Mutating a nanobody against an Hpt domain from Candidatus Kryptonium thompsoni

The target was an Hpt (histidine phosphotransfer) domain-containing protein from Candidatus Kryptonium thompsoni, possibly represented here by a single domain.

Target sequence: MGDIPADEWKKLIKFFIDTAEEKVNQMKKALETKDLKVIQLYAHQLKGSGEAFGFQEITEISELIEQKCILDSCSDDELCKMIQKLSDTIEKFKSRYIN

The site was mostly helical. It combined hydrophobic residues, including Ile4, Trp9, Leu12, Phe15 and Phe53, with polar ones such as Lys23 and Ser49 and a short loop at Gly54 and Phe55. The binder was a nanobody of 126 residues, numbered sequentially rather than by an antibody scheme.

Starting nanobody: EVQLVESGGGLVQAGDSLRLSCTASGRISSNSFIAWFRQAPGKEREFVSVIEWSGRNTDYADSVRGRFSISADSAKNTVYLQMNSLKPEDTAVYYCAVLSFRGLDGGDYPEAYHHWGQGTQVTVSS

A model of the two together, with the target as the first chain:
């Protein structure tokens, strides 16, 4: 953990989780109006933050969502399922690290 | 990896304000998180504030919330920490870092940022 206590690093992990939850909420809202640009924006951000925090599963799901939005290449139902999988993955990590 | 250099520290009186700068040697990736930490003599380094470079989301340690403000200027590759209402307990060397964690997927103990610069000294006299 370097020079920083574990409790200090948990504050940063909590910051990631909280912002990730809000981004997924915004993606769900944007899907209601099929605003692919907004979904793409948040997926791009979550891909990057997943990489920065070492949450590879979040990075992979977010990259797939981003690609589908850029290409406009999947149904709303498929996109909803991918966003829900991202939400579930974030909740898994929240339970592991934040409890 | 981009190098970050801290500046703007100094000696001030309690109640004063000071603005720290954290300037990157090269372009900061859009997926970066930049954080300020501080370390007082004989104490462990502690989290102060964080900004998401792309989304501009921010957070603060409870001890500085409401007094400190973090911001970024993309054109200058710089992150700022505006410190208002300074107190003697804010006395420390302040460091900025690009956050990088490993192992969180697997439940391993997280490994955080590997490189600290020299920092910038902030001294607040009573």
């Amino acid at each position: 953990m370097g020079d920083i206590p574990a409790d200090e690093w948990k504050k940063l992990i909590k910051f990631f989780i909280d912002t990730a939850e809000e981004k997924v909420n915004q993606m769900k809202k944007a899907l209601e109006t099929k605003d692919l640009k907004v979904i793409q924006l948040y997926a791009h951000q979550l891909k990057g933050s997943g990489e920065a925090f070492g949450f590879q599963e979040i990075t992979e799901i977010s990259e797939l969502i981003e690609q589908k939005c850029i290409l406009d290449s999947c149904s709303d139902d498929e996109l909803c399922k991918m966003i829900q999988k991202l939400s579930d993955t974030i909740e898994k990590f929240k339970s592991r690290y934040i409890n | 990896e981009v190098q970050l250099v801290e500046s703007g520290g100094g000696l001030v009186q309690a109640g004063d304000s000071l603005r720290l700068s954290c300037t990157a040697s090269g372009r900061i990736s859009s997926n970066s998180f930049i954080a300020w930490f501080r370390q007082a003599p004989g104490k462990e380094r502690e989290f102060v504030s964080v900004i998401e470079w792309s989304g501009r989301n921010t957070d603060y340690a409870d001890s500085v919330r409401g007094r400190f403000s973090i911001s970024a200027d993309s054109a200058k590759n710089t992150v700022y920490l505006q410190m208002n209402s300074l107190k003697p307990e804010d006395t420390a060397v302040y460091y900025c870092a690009v956050l990088s964690f490993r192992g969180l997927d697997g439940g391993d103990y997280p490994e955080a940022y590997h490189h600290w610069g020299q920092g910038t000294q902030v001294t607040v006299s009573s």

All structures and outcomes were computed, and nothing was measured in a laboratory. Each round mutated the best design so far, called the incumbent, and was compared with it.

Round 1. F33Y in CDR1 and L104M in CDR3 together gave a better predicted binder. Tyr33 kept the contacts of Phe33 with the target's Phe15, Ser49 and Phe53, reached Ala52, and added a hydrogen bond to Ser49, as its hydroxyl allowed. The flexible Met104 still lay against the target's Ile13, Phe55 and Tyr97, but traded contact with Phe53 and a backbone hydrogen bond to Arg96 for one to Gly54. Neither mutation could be credited separately, and both entered the incumbent.

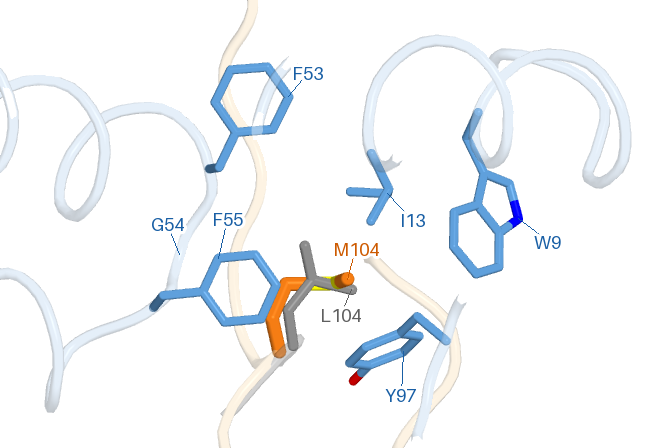
L104M is shown near target Ile13, Gly54, Phe55 and Tyr97, with the old side chain gray, the new one orange and target residues blue. Dashes in these pictures mark polar contacts in a single prediction; the description keeps to bonds found in a majority of the models.

Round 2. N57G in CDR2 with G107N in CDR3 came out behind in the prediction and was discarded. Asn57 had rested on the target's Phe15 and Thr19, whereas glycine, lacking a side chain, only grazed Phe15. Position 107 remained peripheral, and binder Tyr33 lost its hydrogen bond to target Ser49. Uncovering the Phe15 patch was a plausible cause, though not an isolated one.

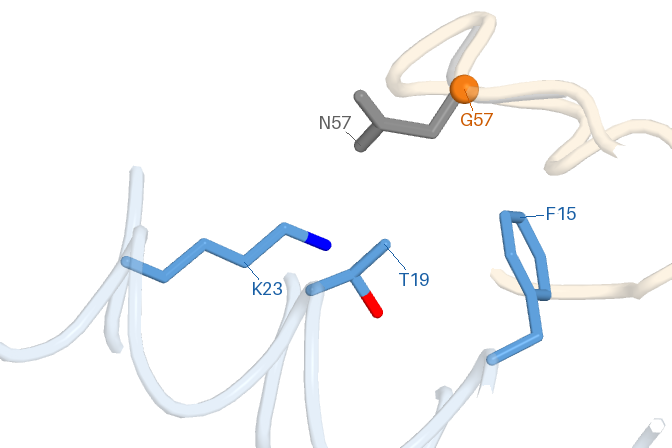
N57G is shown with target Phe15, Thr19 and Lys23.

Round 3. With A112Q in CDR3, predicted affinity increased. Ala112 had made no consistent contact in the incumbent, but the longer glutamine reached the target's Asp3 and Ile4 and hydrogen-bonded to the Ile4 backbone. Framework Arg45 also gained a bond to the backbone of target Gly2. An amide probably suited this exposed stretch of main chain, and Gln112 was retained.

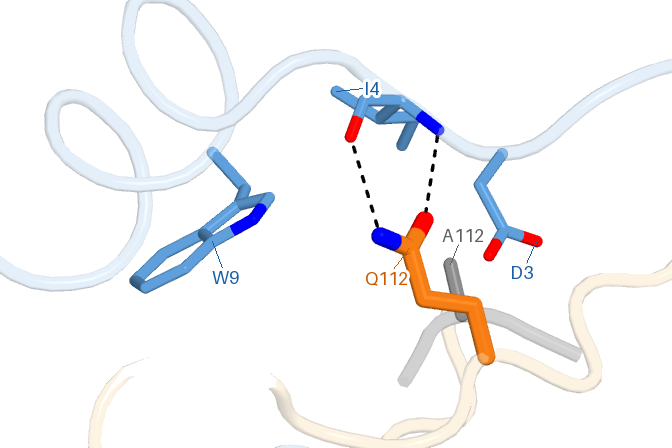
A112Q is shown with target Asp3, Ile4 and Trp9.

Round 4. R56G in CDR2 with Y109P in CDR3 left the prediction essentially unchanged. Neither position engaged the target before or after, which probably explained why both large side chains were dispensable. The incumbent stood.

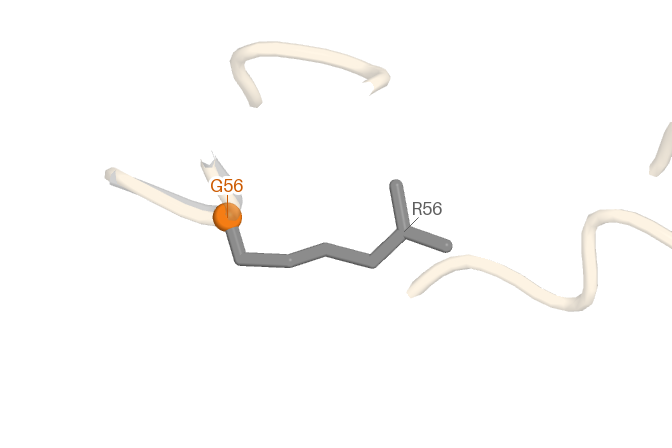
R56G is shown, with no target residue near enough to draw.

Round 5. F101Y in CDR3 was computed to be strongly unfavorable and was rejected. Phe101 had nestled among the target's Trp9, Leu12 and Phe53, with backbone hydrogen bonds to Ala52 and Gly54. The variant could not be placed reliably on the target, so its contacts were unknown. The hydrophobic pocket may have offered neither room nor a partner for a hydroxyl.

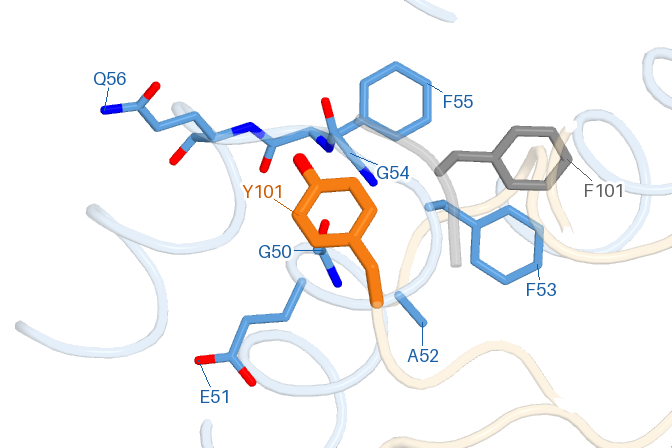
F101Y is overlaid on the incumbent's pose near target Ala52, Phe53 and Gly54.

Round 6. D105W in CDR3 ranked far lower and was dropped. Asp105 had touched the target's Phe55, Gln56 and Phe93 and hydrogen-bonded to the backbone of Gln56 and Glu57, despite the like charge of Glu57. A small carboxylate suits the free backbone NH groups at the start of a helix, and a bulky indole presumably could not replace it. No dependable complex was predicted.

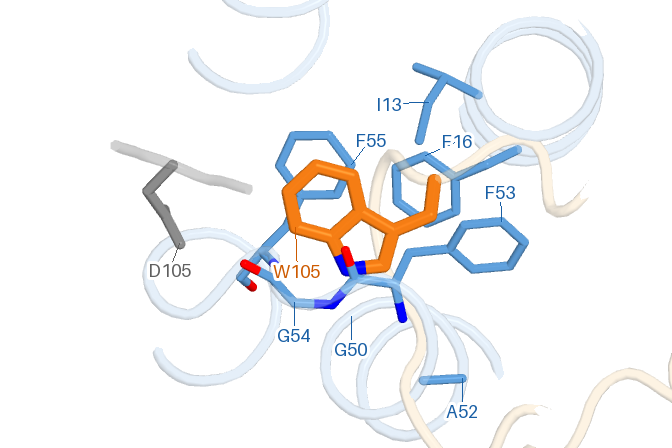
D105W is overlaid on the incumbent's pose near target Phe53, Gly54 and Phe55.

Round 7. D108G with Y109P, both in CDR3, ranked about level with the incumbent, which stayed. Gly108 exchanged the aspartate's glancing contact with target Trp9 for a backbone hydrogen bond to Tyr97, while Pro109 brushed Trp9. The extra bond brought no evident benefit.

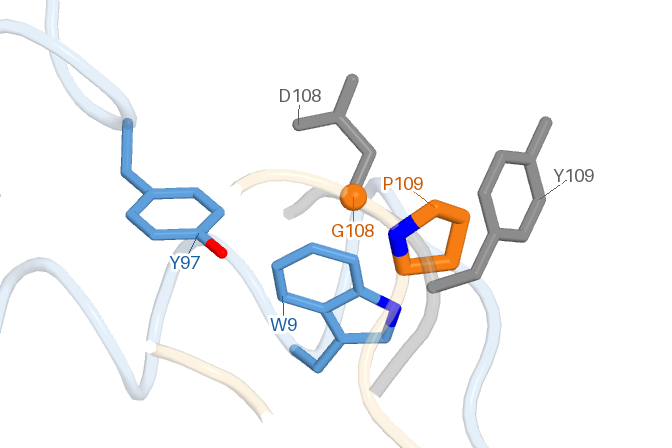
D108G and Y109P are shown with target Trp9 and Tyr97.

Round 8. Y109P alone was computed to be neutral and was not adopted. Neither tyrosine nor proline held a contact with the target. A backbone hydrogen bond from binder Gly107 to target Tyr97 disappeared, apparently without cost.

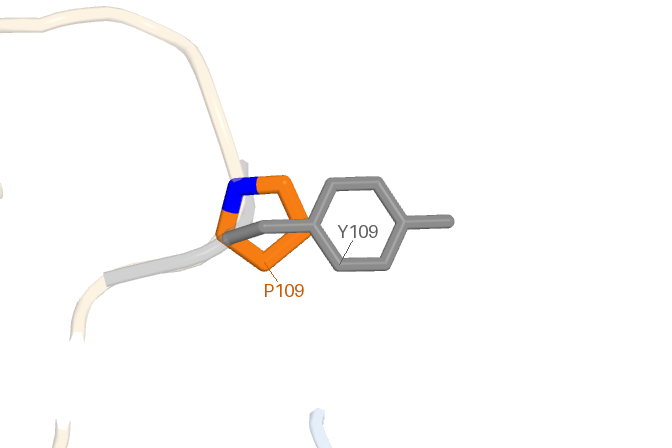
Y109P is shown, with no target residue within drawing range.

Round 9. G55S in CDR2 made no appreciable difference to predicted affinity. Glycine had skimmed the target's Gln45, and serine skimmed Lys23 as well. This polar rim seemed to accept a small side chain without rewarding it, and the incumbent remained.

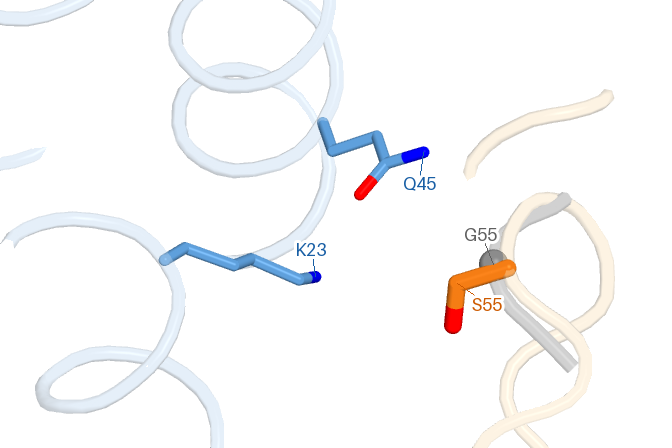
G55S is shown with target Lys23 and Gln45.

Round 10. D105F with D108E in CDR3 made a far poorer predicted binder and was rejected. No trustworthy arrangement of the complex emerged. Asp108 had been marginal, whereas phenylalanine at 105 could not reproduce the aspartate's bonds to the backbone of target Gln56 and Glu57. Round 6 pointed to position 105, although D108E was never tested alone.

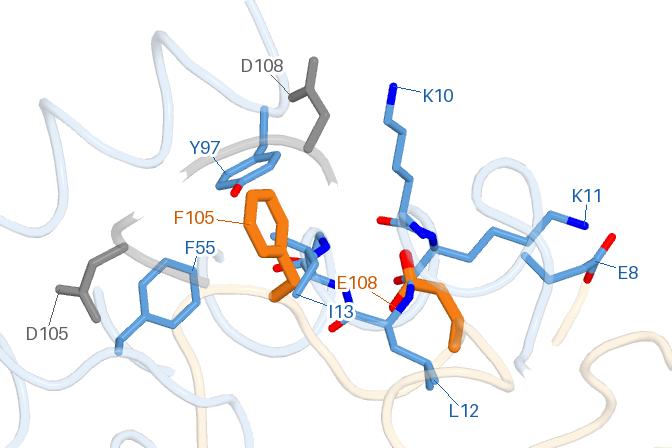
D105F and D108E are overlaid on the incumbent's pose near target Lys11, Ile13, Phe55 and Tyr97.

Round 11. For V50I in CDR2, the prediction hardly moved. Valine had touched the target's Leu12 and Phe15, and isoleucine kept only Phe15. Either branched hydrophobic residue appeared adequate, and Val50 stayed.

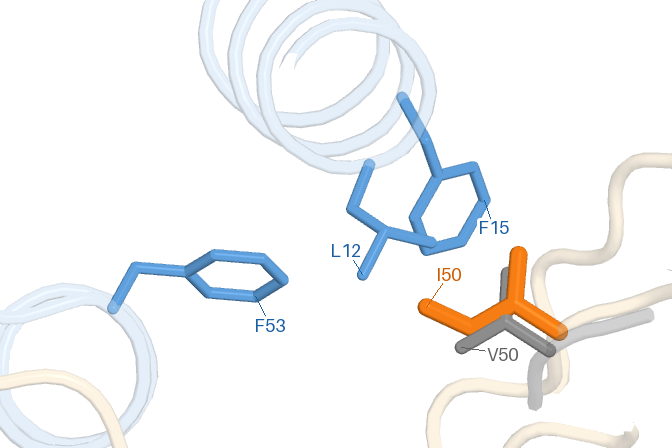
V50I is shown with target Leu12, Phe15 and Phe53.

Round 12. W53L and G55S in CDR2, combined with D108G and Y109P in CDR3, came out ahead in the prediction. Position 53 had no lasting contact before or after, and Ser55, Gly108 and Pro109 only fringed the target. Elsewhere, binder Glu52 gained a hydrogen bond to target Ser49, and binder Met104 shifted from target Trp9 to Phe53. All but W53L had been neutral earlier, but the gain could have come from that mutation or from the combination, and the contacts did not clearly explain it. All four were carried forward.

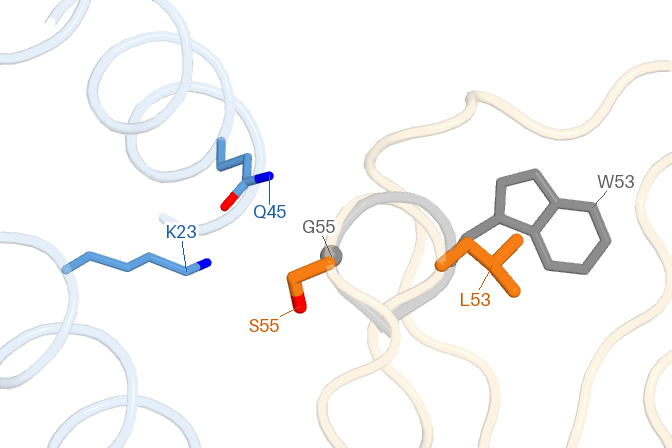
G55S and W53L are shown with target Lys23 and Gln45.

Round 13. S55A in CDR2 ranked about the same, so Ser55 was kept. Alanine made the same light contacts with the target's Lys23 and Gln45. The bond from binder Glu52 to target Ser49 vanished without penalty, which argued against it as the source of the preceding gain.

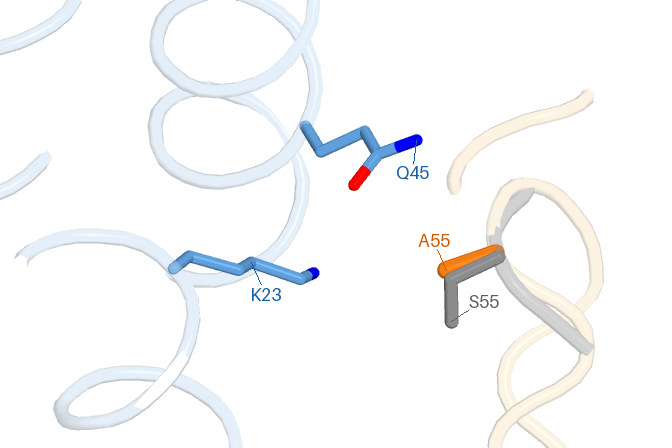
S55A is shown with target Lys23 and Gln45.

Round 14. S54R in CDR2 with G107N in CDR3 neither raised nor lowered predicted affinity appreciably. The long arginine lay against the target's His44 and Gln45, where serine had only approached Gln45, while Asn107 lost touch with the target. The incumbent held. Tolerance of G107N here cast further suspicion on N57G in round 2.

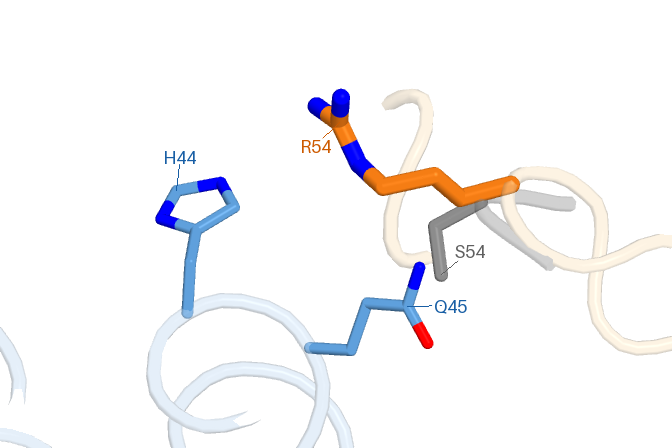
S54R is shown with target His44 and Gln45.

Round 15. Predicted affinity decreased with Y33L in CDR1, and Tyr33 was kept. Leucine retained contact with the target's Phe53 but lost Phe15, Ala52 and Ser49, including the hydrogen bond. A smaller, purely aliphatic side chain apparently could not span this partly aromatic, partly polar surface.

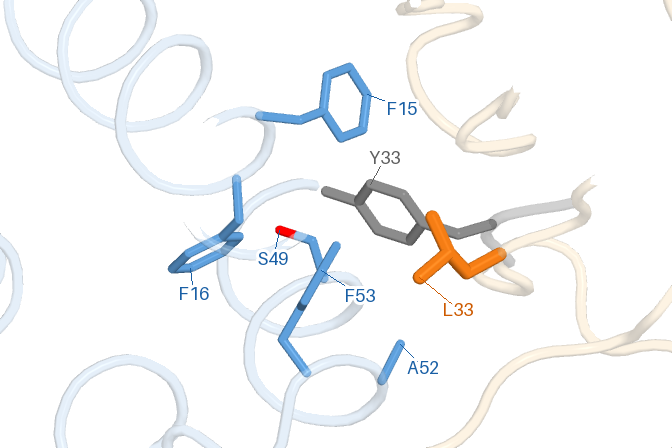
Y33L is shown with target Phe15, Ser49, Ala52 and Phe53.

Round 16. S55I in CDR2, with S100F, F101Y and G103L in CDR3, fell far behind in the prediction and was discarded. The variant had no credible placement on the target. Binder Ser55, Ser100 and Gly103 had made only light contacts, whereas Phe101 had occupied the hydrophobic pocket. F101Y could have sufficed, given round 5, though the other enlarged side chains may have contributed.

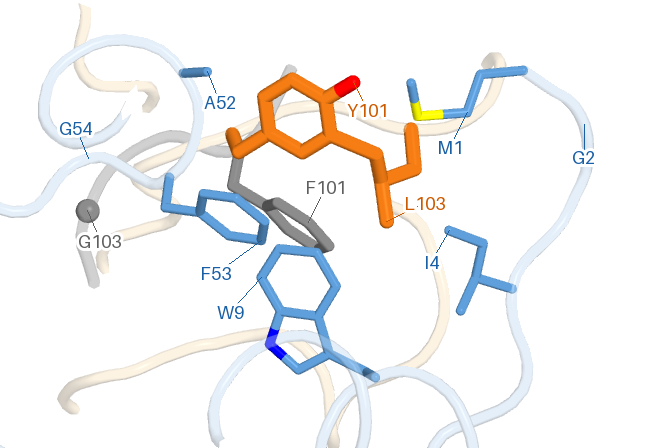
F101Y and G103L are overlaid on the incumbent's pose near target Trp9, Ala52, Phe53 and Gly54.

Round 17. T58R in CDR2 with P110D in CDR3 gave a comparable predicted binder and was not adopted. Position 58 stayed at the edge of target Phe15. Aspartate gave up the contact of Pro110 with target Trp9, but binder Pro109 took it over, perhaps compensating.

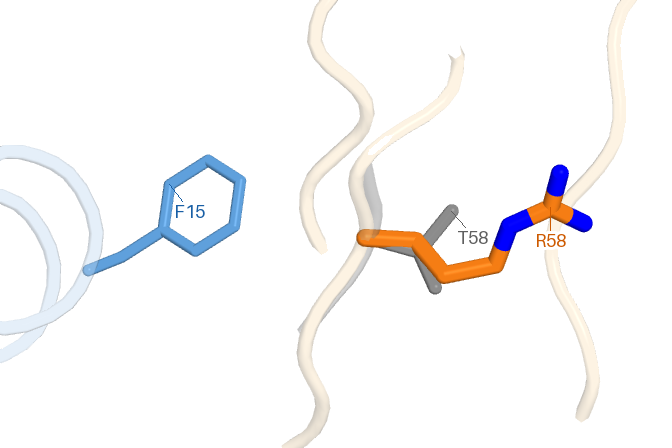
T58R is shown with target Phe15.

Round 18. E52L and D59N in CDR2, with F101L and G107P in CDR3, sharply decreased predicted affinity. Leu52 forfeited the salt bridge to target Lys23, the hydrogen bond to Ser49 and contact with Phe15, while Asn59 still touched Phe15. Leu101 kept its backbone bonds but no longer reached target Leu12, and Pro107 remained peripheral. Binder Tyr33 also lost its bond to Ser49. The missing charge and smaller pocket residue were plausible but inseparable causes, and the set was rejected.

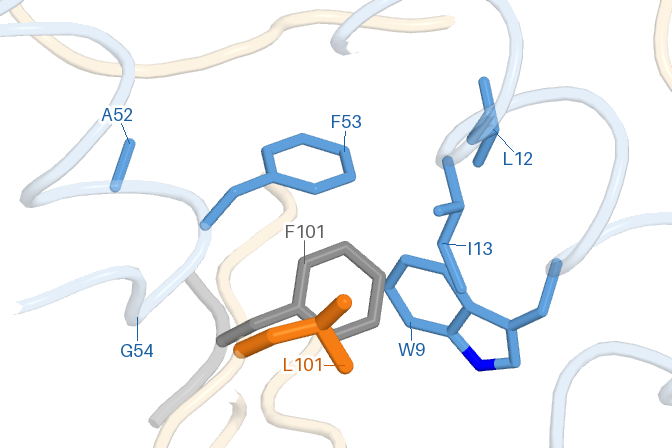
F101L is shown with target Trp9, Leu12, Ile13 and Phe53.

Round 19. Y33W in CDR1 with S100F in CDR3 finished even with the incumbent in the prediction and did not replace it. Trp33 preserved contact with the target's Phe15 and Phe53 and the hydrogen bond to Ser49, exchanging Ala52 for Phe16. Phe100 merely brushed target Glu51 and Ala52. An aromatic ring bearing a hydrogen-bond donor again seemed to suit position 33.

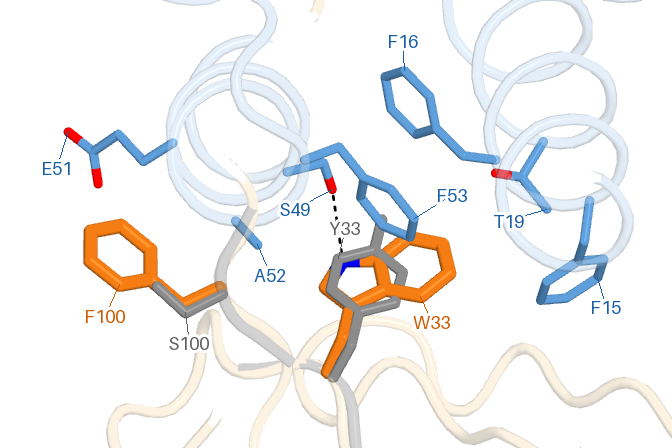
Y33W and S100F are shown with target Phe15, Phe16, Ser49, Ala52 and Phe53.

The best design overall came from round 12 and carried F33Y, W53L, G55S, L104M, D108G, Y109P and A112Q. It was a far better predicted binder than the starting nanobody, and its interface was modelled with confidence.

Final nanobody: EVQLVESGGGLVQAGDSLRLSCTASGRISSNSYIAWFRQAPGKEREFVSVIELSSRNTDYADSVRGRFSISADSAKNTVYLQMNSLKPEDTAVYYCAVLSFRGMDGGGPPEQYHHWGQGTQVTVSS

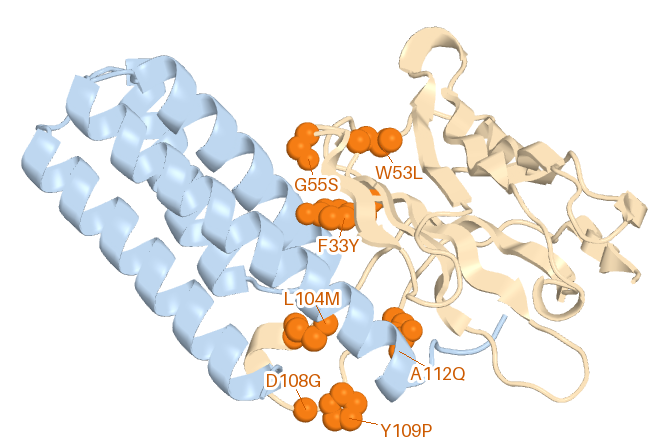
The whole final complex is shown with the target pale blue, the binder pale orange and side chains that differ from the start as orange spheres.

For this target, the predictions favored a hydrophobic center bordered by well-placed polar groups. In CDR3 they favored phenylalanine at 101 among target Trp9, Leu12 and Phe53, aspartate at 105 against the backbone of Gln56 and Glu57, and glutamine at 112 reaching Ile4. At binder position 33, tyrosine or tryptophan covered target Phe15 and Phe53 while bonding to Ser49. Support was less direct for Met104 against target Ile13, Phe55 and Tyr97, Glu52 opposite target Lys23, and Asn57 over target Phe15, because these changed only in combinations. Binder positions 50, 55 and 109 tolerated some variation. The changes to avoid, according to the predictions, were tyrosine at 101, a bulky aromatic at 105, leucine at 33 and, more tentatively, removal of the side chain at 57 or the charge at 52.